# Designing a nanobody against a bacterial DUF6916 protein

The target was a bacterial DUF6916 domain-containing protein: MLEGLTAAQFSSRIGESFVLRLDGGEPPELELVLSEVAEGPVDPRPPEARRAPFSLLFRGPASPALPQRIYKLRHRELGELEIFLVPIRRDAQGLVYEAIFG

The starting nanobody, numbered sequentially along its chain: EVQLVESGGGVVQPGGSLRLSCAASGFTFSDYAMSWVRQAPGKGPEWVSYIYPFGNFTRYADSVKGRFTISRDNSKNTLYLQMNSLRPEDTALYYCAKPEFPGDVTPEDLSSQGTLVTVSS

Folding the sequences together gives this model.
Amino acid sequence: MLEGLTAAQFSSRIGESFVLRLDGGEPPELELVLSEVAEGPVDPRPPEARRAPFSLLFRGPASPALPQRIYKLRHRELGELEIFLVPIRRDAQGLVYEAIFG
Amino acid sequence: EVQLVESGGGVVQPGGSLRLSCAASGFTFSDYAMSWVRQAPGKGPEWVSYIYPFGNFTRYADSVKGRFTISRDNSKNTLYLQMNSLRPEDTALYYCAKPEFPGDVTPEDLSSQGTLVTVSS
């Protein structure tokens, strides 16, 4: 969990770039743009197991498609973040990735 | 090699319930988000639900929200779909998938045998 970070801090950064590195990849870096921040219910497990999580949507280029895994992203103000990214859809403008915090 | 084996399908009356299971092997199950997709006779495939690796987050198609519950047991390498309040339009072949794009459907998501659910009114 990223200490000191909240859904509100990400909400204030919609439209900002998060850069991830692909070690040995082509291209060597990808720019993901934060496009959405949402709070809400996640699964049917009892709420005492955790607080309300939040999700982030990032938009990235159509290629390469990143497999679901943990990636290191860099943001100019938030620094380096380790985020589990899941590609959830593809559209005419590229790929959308989801990340869950909580 | 990735193997996904679905079970638990059958014939049920409208309003009934079924629980589908999917046994996974050939990959580290706990590292991946997993999906259920379905294909009704004569129709295109439809994404139903996905679940994150540790079961901490789920998503559902609007057509099944509030009626279906996806879950997983990583110690048994098993994915589940609890289907309640079943309707005739839920009749389909249901597939367990290790998807490239959870929340979407690709041809690879339909490569297993599936398990048939028939809701007859």

Nothing was measured; all structures and effects on binding were computed predictions.

## 1. Glycine 55 to leucine

After the mutation of binder glycine 55 to leucine, predicted binding was far stronger. The starting design could not be placed reliably on the target, whereas the variant settled with Leu55 against target Ile100, Phe101 and Gly102. Glycine has no side chain to bury, so leucine probably supplied a missing hydrophobic anchor. This variant became the current lead.

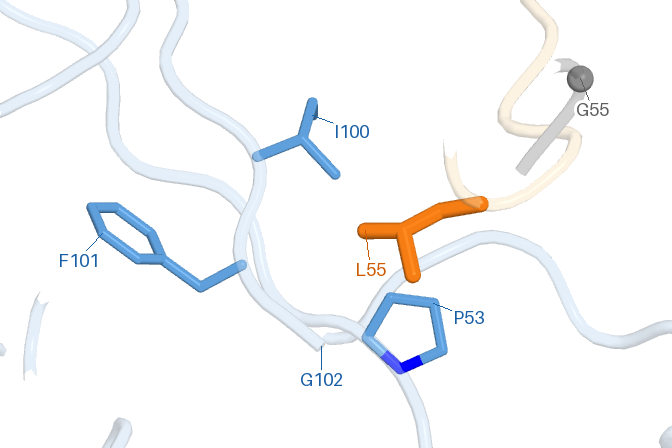
Glycine 55 to leucine, with the old binder laid onto the new pose, the old residue in gray, the new in orange, and target Pro53, Ile100, Phe101 and Gly102 in blue. Each close-up shows one of several predicted models, with close polar atoms joined by dashes; the text follows the consensus of the predictions, so the two can differ.

## 2. Alanine 33 to tyrosine and glutamate 100 to valine

The variant with alanine 33 to tyrosine and glutamate 100 to valine was predicted to perform far worse than the current lead. The backbone of binder Ala33 had hydrogen-bonded to target Gln68, while binder Glu100 had only grazed target Ala65 and Pro87. Afterwards, no dependable binding arrangement emerged. Tyrosine may have been too bulky, but the effects could not be separated, and neither mutation was kept.

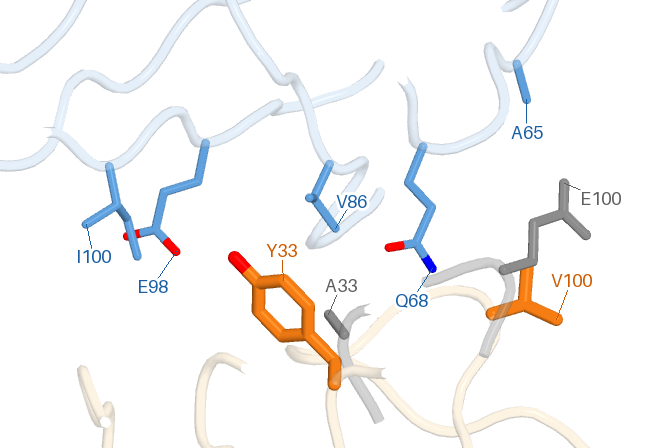
Alanine 33 to tyrosine and glutamate 100 to valine, with target Ala65, Gln68, Val86, Glu98 and Ile100.

## 3. Alanine 33 to isoleucine

The alanine 33 to isoleucine variant and the current lead were expected to bind about equally well. Ile33 retained the backbone hydrogen bond to target Gln68 and added hydrophobic contact with target Phe84 and Val86. However, binder Leu55 lost contact with target Phe101, which may have offset the gain. The lead was unchanged.

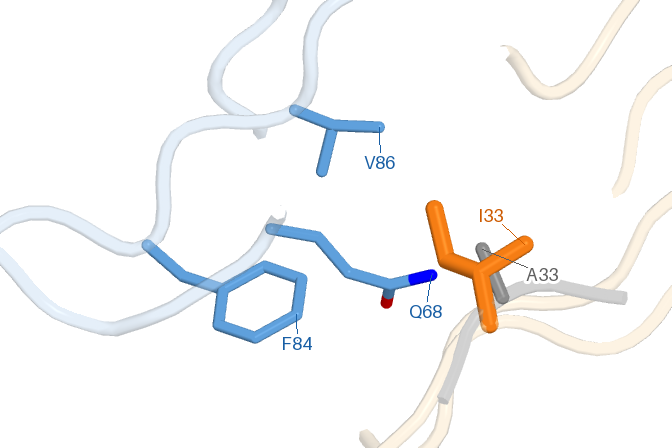
Alanine 33 to isoleucine, with target Gln68, Phe84 and Val86.

## 4. Glycine 103 to valine

In the glycine 103 to valine variant, the modelled interaction was weakened. Like glycine, valine only brushed target Ile88, and the backbone hydrogen bond from binder Pro99 to target Gln68 disappeared. The less flexible residue may have strained the loop without earning useful contact. The lead retained Gly103.

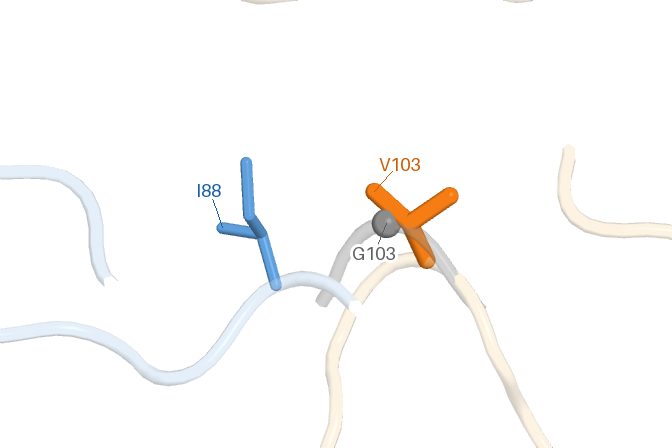
Glycine 103 to valine, with target Ile88.

## 5. Tyrosine 52 to leucine and phenylalanine 54 to leucine

For tyrosine 52 to leucine with phenylalanine 54 to leucine, the computed result was a large loss in binding. Tyr52 had rested against target Phe84, Val86, Glu98 and Ile100 and hydrogen-bonded to Glu98; Leu52 lost that bond and the Phe84 contact. Phe54 had touched target Phe84 and Ile100, but Leu54 reached only Phe84.

Elsewhere, binder Asp31, Phe57 and Pro102 gained contacts with target Gln68, Ser55 and Ile88, respectively, while binder Leu55 lost target Phe101 and binder Pro99 lost its bond to Gln68. Aromatic rings probably covered this largely hydrophobic patch better, although neither mutation could be blamed alone. Both were dropped.

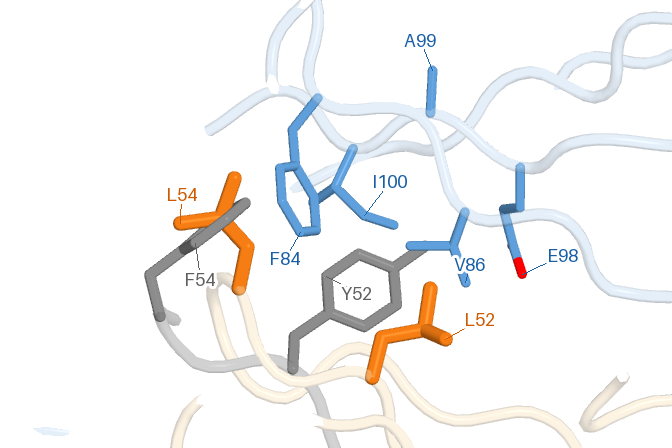
Tyrosine 52 to leucine and phenylalanine 54 to leucine, with target Phe84, Val86, Glu98, Ala99 and Ile100.

## 6. Phenylalanine 101 to glutamine

Predicted binding after the mutation of binder phenylalanine 101 to glutamine was much weaker. The ring had lain against target Ala65, Pro87, Arg89, Arg90 and Leu95, and without it the nanobody had no convincing placement. Arginines have hydrocarbon stems beneath their charged tips, so this site probably suited a nonpolar ring better than a polar amide. The lead kept its phenylalanine.

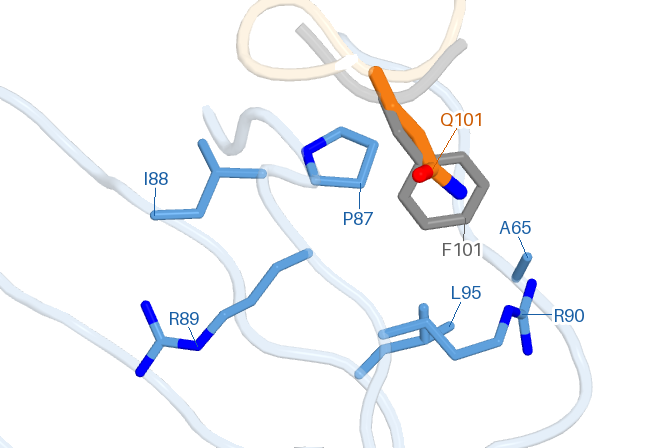
Phenylalanine 101 to glutamine, with target Ala65, Pro87, Ile88, Arg89, Arg90 and Leu95.

## 7. Alanine 33 to isoleucine and proline 102 to alanine

The variant combining alanine 33 to isoleucine with proline 102 to alanine was predicted to perform far better than the current lead. Ile33 kept the backbone bond to target Gln68 and touched target Val86. Binder Pro102 had leaned on Val86, whereas Ala102 formed a backbone-to-backbone hydrogen bond with target Pro87. Binder Leu55 lost contact with target Ile100.

Since Ile33 alone had made little difference, the gain pointed to Ala102, possibly in cooperation with it. Proline lacks a backbone NH, and alanine presumably supplied the donor needed to pair with the target strand. Both mutations entered the lead.

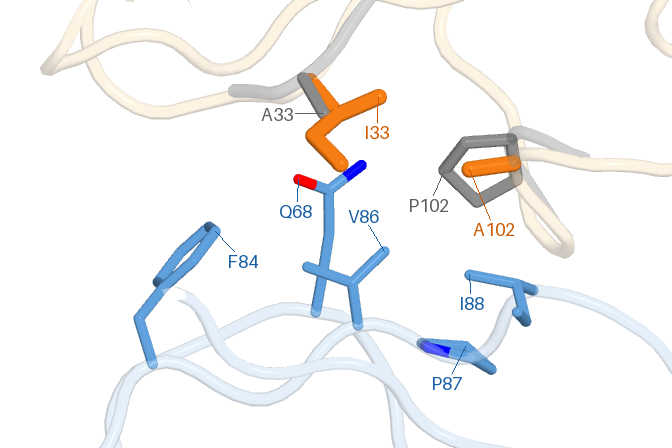
Alanine 33 to isoleucine and proline 102 to alanine, with target Gln68, Phe84, Val86, Pro87 and Ile88.

## 8. Aspartate 31 to asparagine

Set against the current lead, the aspartate 31 to asparagine variant was expected to bind about the same. Both residues made only glancing contact with target Gln68 and Phe84, which suggested that charge mattered little at this peripheral position. Asp31 stayed.

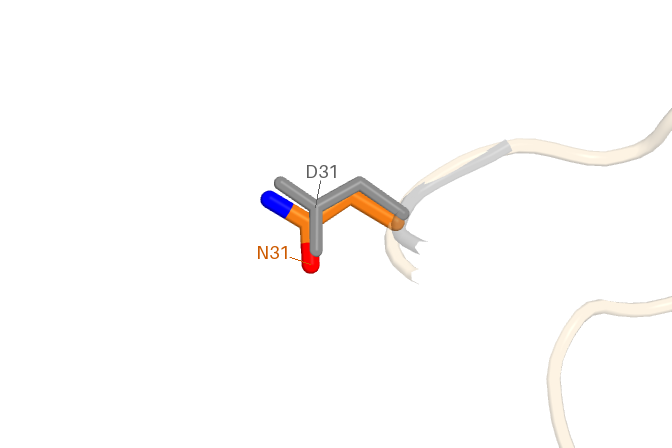
Aspartate 31 to asparagine, with no target residue near enough to be drawn.

## 9. Phenylalanine 101 to threonine

With binder phenylalanine 101 changed to threonine, the modelled interaction was weakened. In the current lead, the ring contacted target Pro87, Ile88, Arg89, Arg90 and Leu95. Threonine reached only Ile88 and Arg89 and appeared too small to span the site. The mutation was discarded.

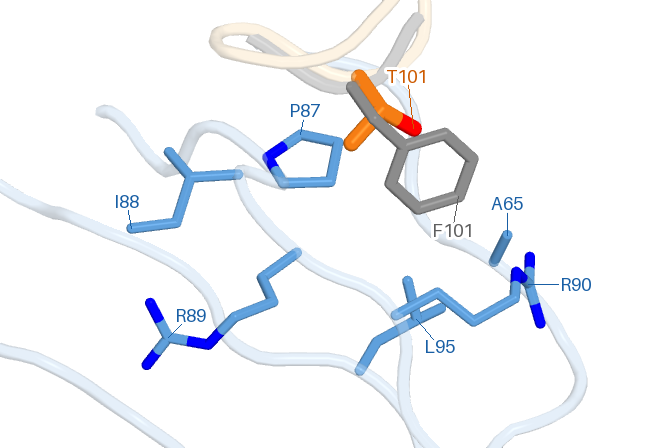
Phenylalanine 101 to threonine, with target Ala65, Pro87, Ile88, Arg89, Arg90 and Leu95.

## 10. Proline 99 to arginine

Proline 99 to arginine produced a large predicted loss relative to the current lead. The backbone of Pro99 had hydrogen-bonded to target Gln68, but the variant had no well-defined position on the target. Arginine offers the same backbone carbonyl, so the likelier causes were its bulk, its charge or the loss of proline's rigidity. Pro99 was retained.

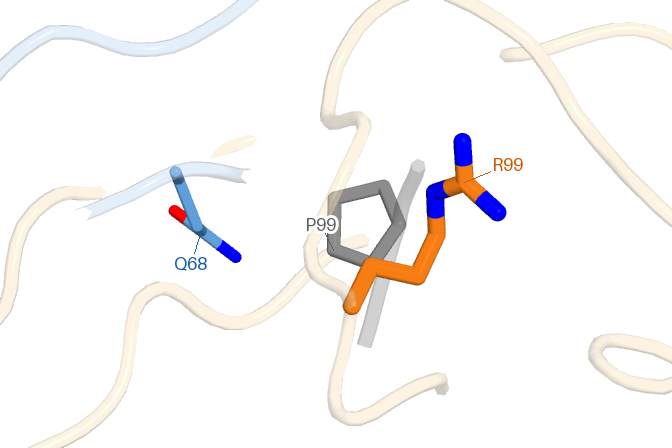
Proline 99 to arginine, with target Gln68.

## 11. Tyrosine 52 to phenylalanine

Computed binding after tyrosine 52 to phenylalanine was about the same. Removing the hydroxyl cost the hydrogen bond to target Glu98, but the ring still met target Phe84, Val86, Glu98 and Ile100. Binder Ile33 gained contact with target Gln68, and binder Phe54 and Leu55 with target Ile100. The ring thus seemed more important than the hydroxyl, though these additions may have compensated. The lead kept Tyr52.

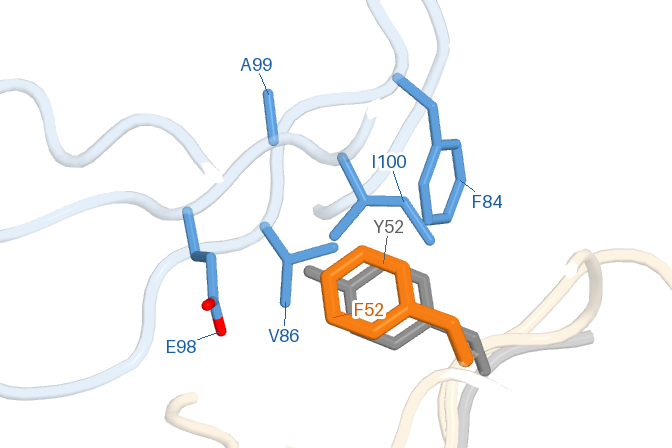
Tyrosine 52 to phenylalanine, with target Phe84, Val86, Glu98, Ala99 and Ile100.

## 12. Leucine 55 to isoleucine

The leucine 55 to isoleucine variant was predicted to perform worse than the current lead. In that lead, Leu55 rested on target Gly102. Ile55 met target Ile100 instead, and binder Arg59 lost its hydrogen bond to target Ser55. These isomers are similarly hydrophobic, so the difference probably lay in shape, with isoleucine branching closer to the backbone. Leu55 stayed.

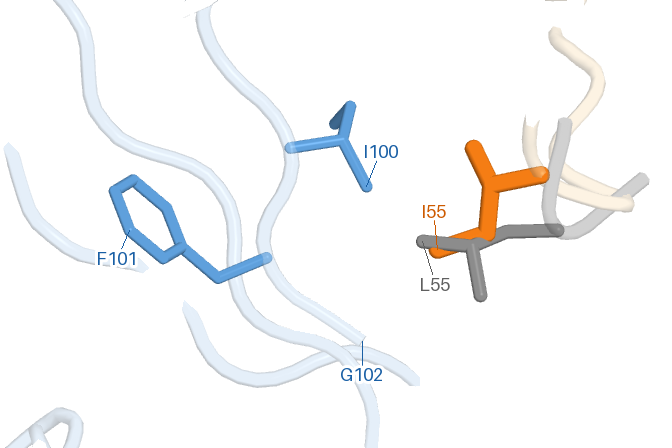
Leucine 55 to isoleucine, with target Ile100, Phe101 and Gly102.

## 13. Tyrosine 50 to asparagine

Compared with the current lead, the tyrosine 50 to asparagine variant was expected to bind far more weakly. Tyr50 had hydrogen-bonded to target Glu98, whereas the shorter asparagine made no lasting contact. Binder Ile33 gained contact with target Gln68, but binder Tyr52 no longer pressed against Glu98, and binder Arg59 lost its bond to target Ser55. Tyr50 probably supported its neighbours as well as reaching the glutamate, and it was retained.

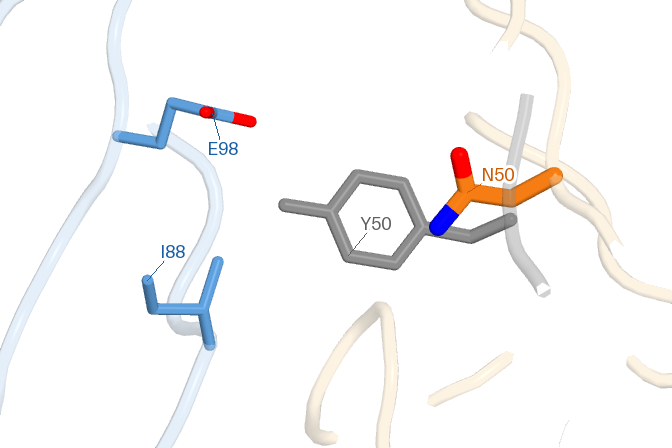
Tyrosine 50 to asparagine, with target Ile88 and Glu98.

## 14. Glycine 103 to valine

When glycine 103 to valine was made in the current lead, the modelled interaction was strengthened. Gly103 now had a backbone-to-backbone hydrogen bond with target Ile88, and valine preserved it while adding side-chain contact with that residue. Binder Ala102 gained its own backbone bond to Ile88, and binder Phe54 and Leu55 gained contact with target Ile100.

The same mutation had been unfavorable in variant 4, before Ile33 and Ala102 were present. Those mutations had plausibly seated the loop against the target strand, where valine's preference for an extended backbone became useful. This variant became the lead.

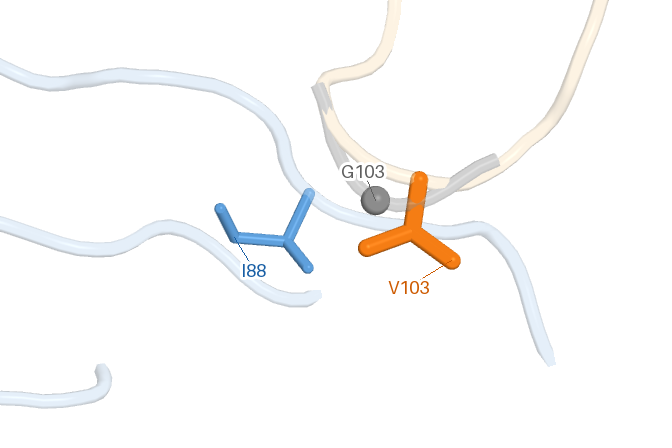
Glycine 103 to valine, with target Ile88.

## 15. Tyrosine 52 to lysine and phenylalanine 101 to leucine

For tyrosine 52 to lysine with phenylalanine 101 to leucine, the prediction was a large loss in binding. Binder Tyr52 had covered target Phe84, Val86 and Ile100 and bonded to Glu98, while binder Phe101 had covered target Pro87 through Arg90 and Leu95. The variant yielded no trustworthy complex. Lysine can pair with glutamate, but removing the rings probably cost too much nonpolar contact. Each mutation's share was unresolved, and both were rejected.

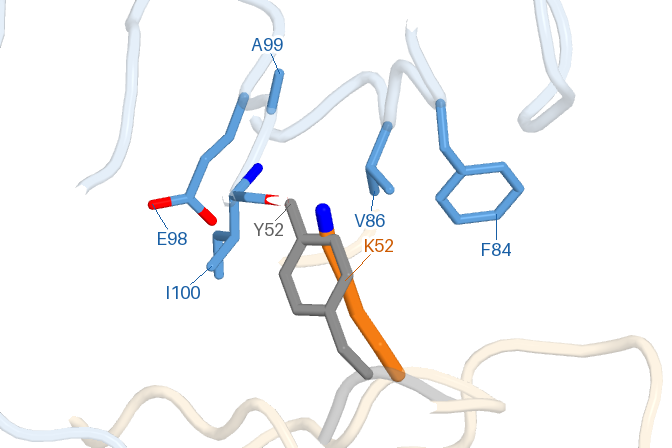
Tyrosine 52 to lysine, with target Phe84, Val86, Glu98, Ala99 and Ile100.

## 16. Lysine 98 to aspartate and phenylalanine 101 to tryptophan

After lysine 98 to aspartate and phenylalanine 101 to tryptophan, predicted binding was far weaker. Binder Lys98 had only skimmed target Gln68, while binder Phe101 had occupied the site formed by target Pro87 through Arg90 and Leu95. The variant could not be positioned with any certainty. Tryptophan may have been too large, or the charge reversal may have disturbed the base of the loop. Neither mutation was carried forward.

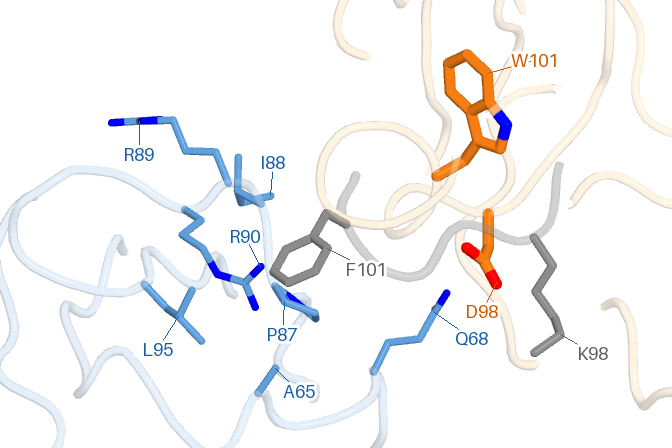
Lysine 98 to aspartate and phenylalanine 101 to tryptophan, with the variant laid onto the earlier design's pose beside target Ala65, Gln68, Pro87 through Arg90 and Leu95.

## The final design and what the target wanted

The best design overall came from variant 14: EVQLVESGGGVVQPGGSLRLSCAASGFTFSDYIMSWVRQAPGKGPEWVSYIYPFLNFTRYADSVKGRFTISRDNSKNTLYLQMNSLRPEDTALYYCAKPEFAVDVTPEDLSSQGTLVTVSS

It carried glycine 55 to leucine, alanine 33 to isoleucine, proline 102 to alanine and glycine 103 to valine. Its interface was modelled with confidence, and its predicted binding was far better than that of the starting nanobody.

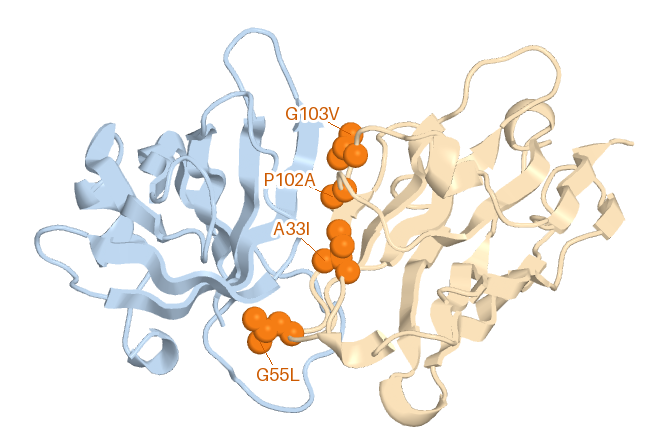
The final complex, with the target in pale blue, the binder in pale orange and the side chains that differ from the start as orange spheres.

The predictions favored broad nonpolar cover over target Phe84, Val86 and Ile100. Aromatic rings at binder positions 52 and 54 provided it, with either tyrosine or phenylalanine serving at 52. Leucine at 55, preferred to glycine or isoleucine, extended the cover to the end of the target chain. Binder Phe57, never varied, lay against target Val42, Pro53, Ser55 and Ile100. Nearby, target Glu98 was met by a hydrogen bond from binder Tyr50 and a salt bridge from binder Arg59, while the backbones of binder Ile33 and Pro99 held target Gln68.

Along the target strand from Pro87 to Arg90, the predictions favored phenylalanine at binder position 101 and backbone pairing through positions 102 to 104. That pairing appeared to need a free backbone NH at 102, and valine at 103 helped only once the loop was paired. The changes to avoid, by these predictions, were a small or polar residue at binder position 101, proline at 102, arginine at 99, asparagine at 50, and combinations that removed the ring at 52.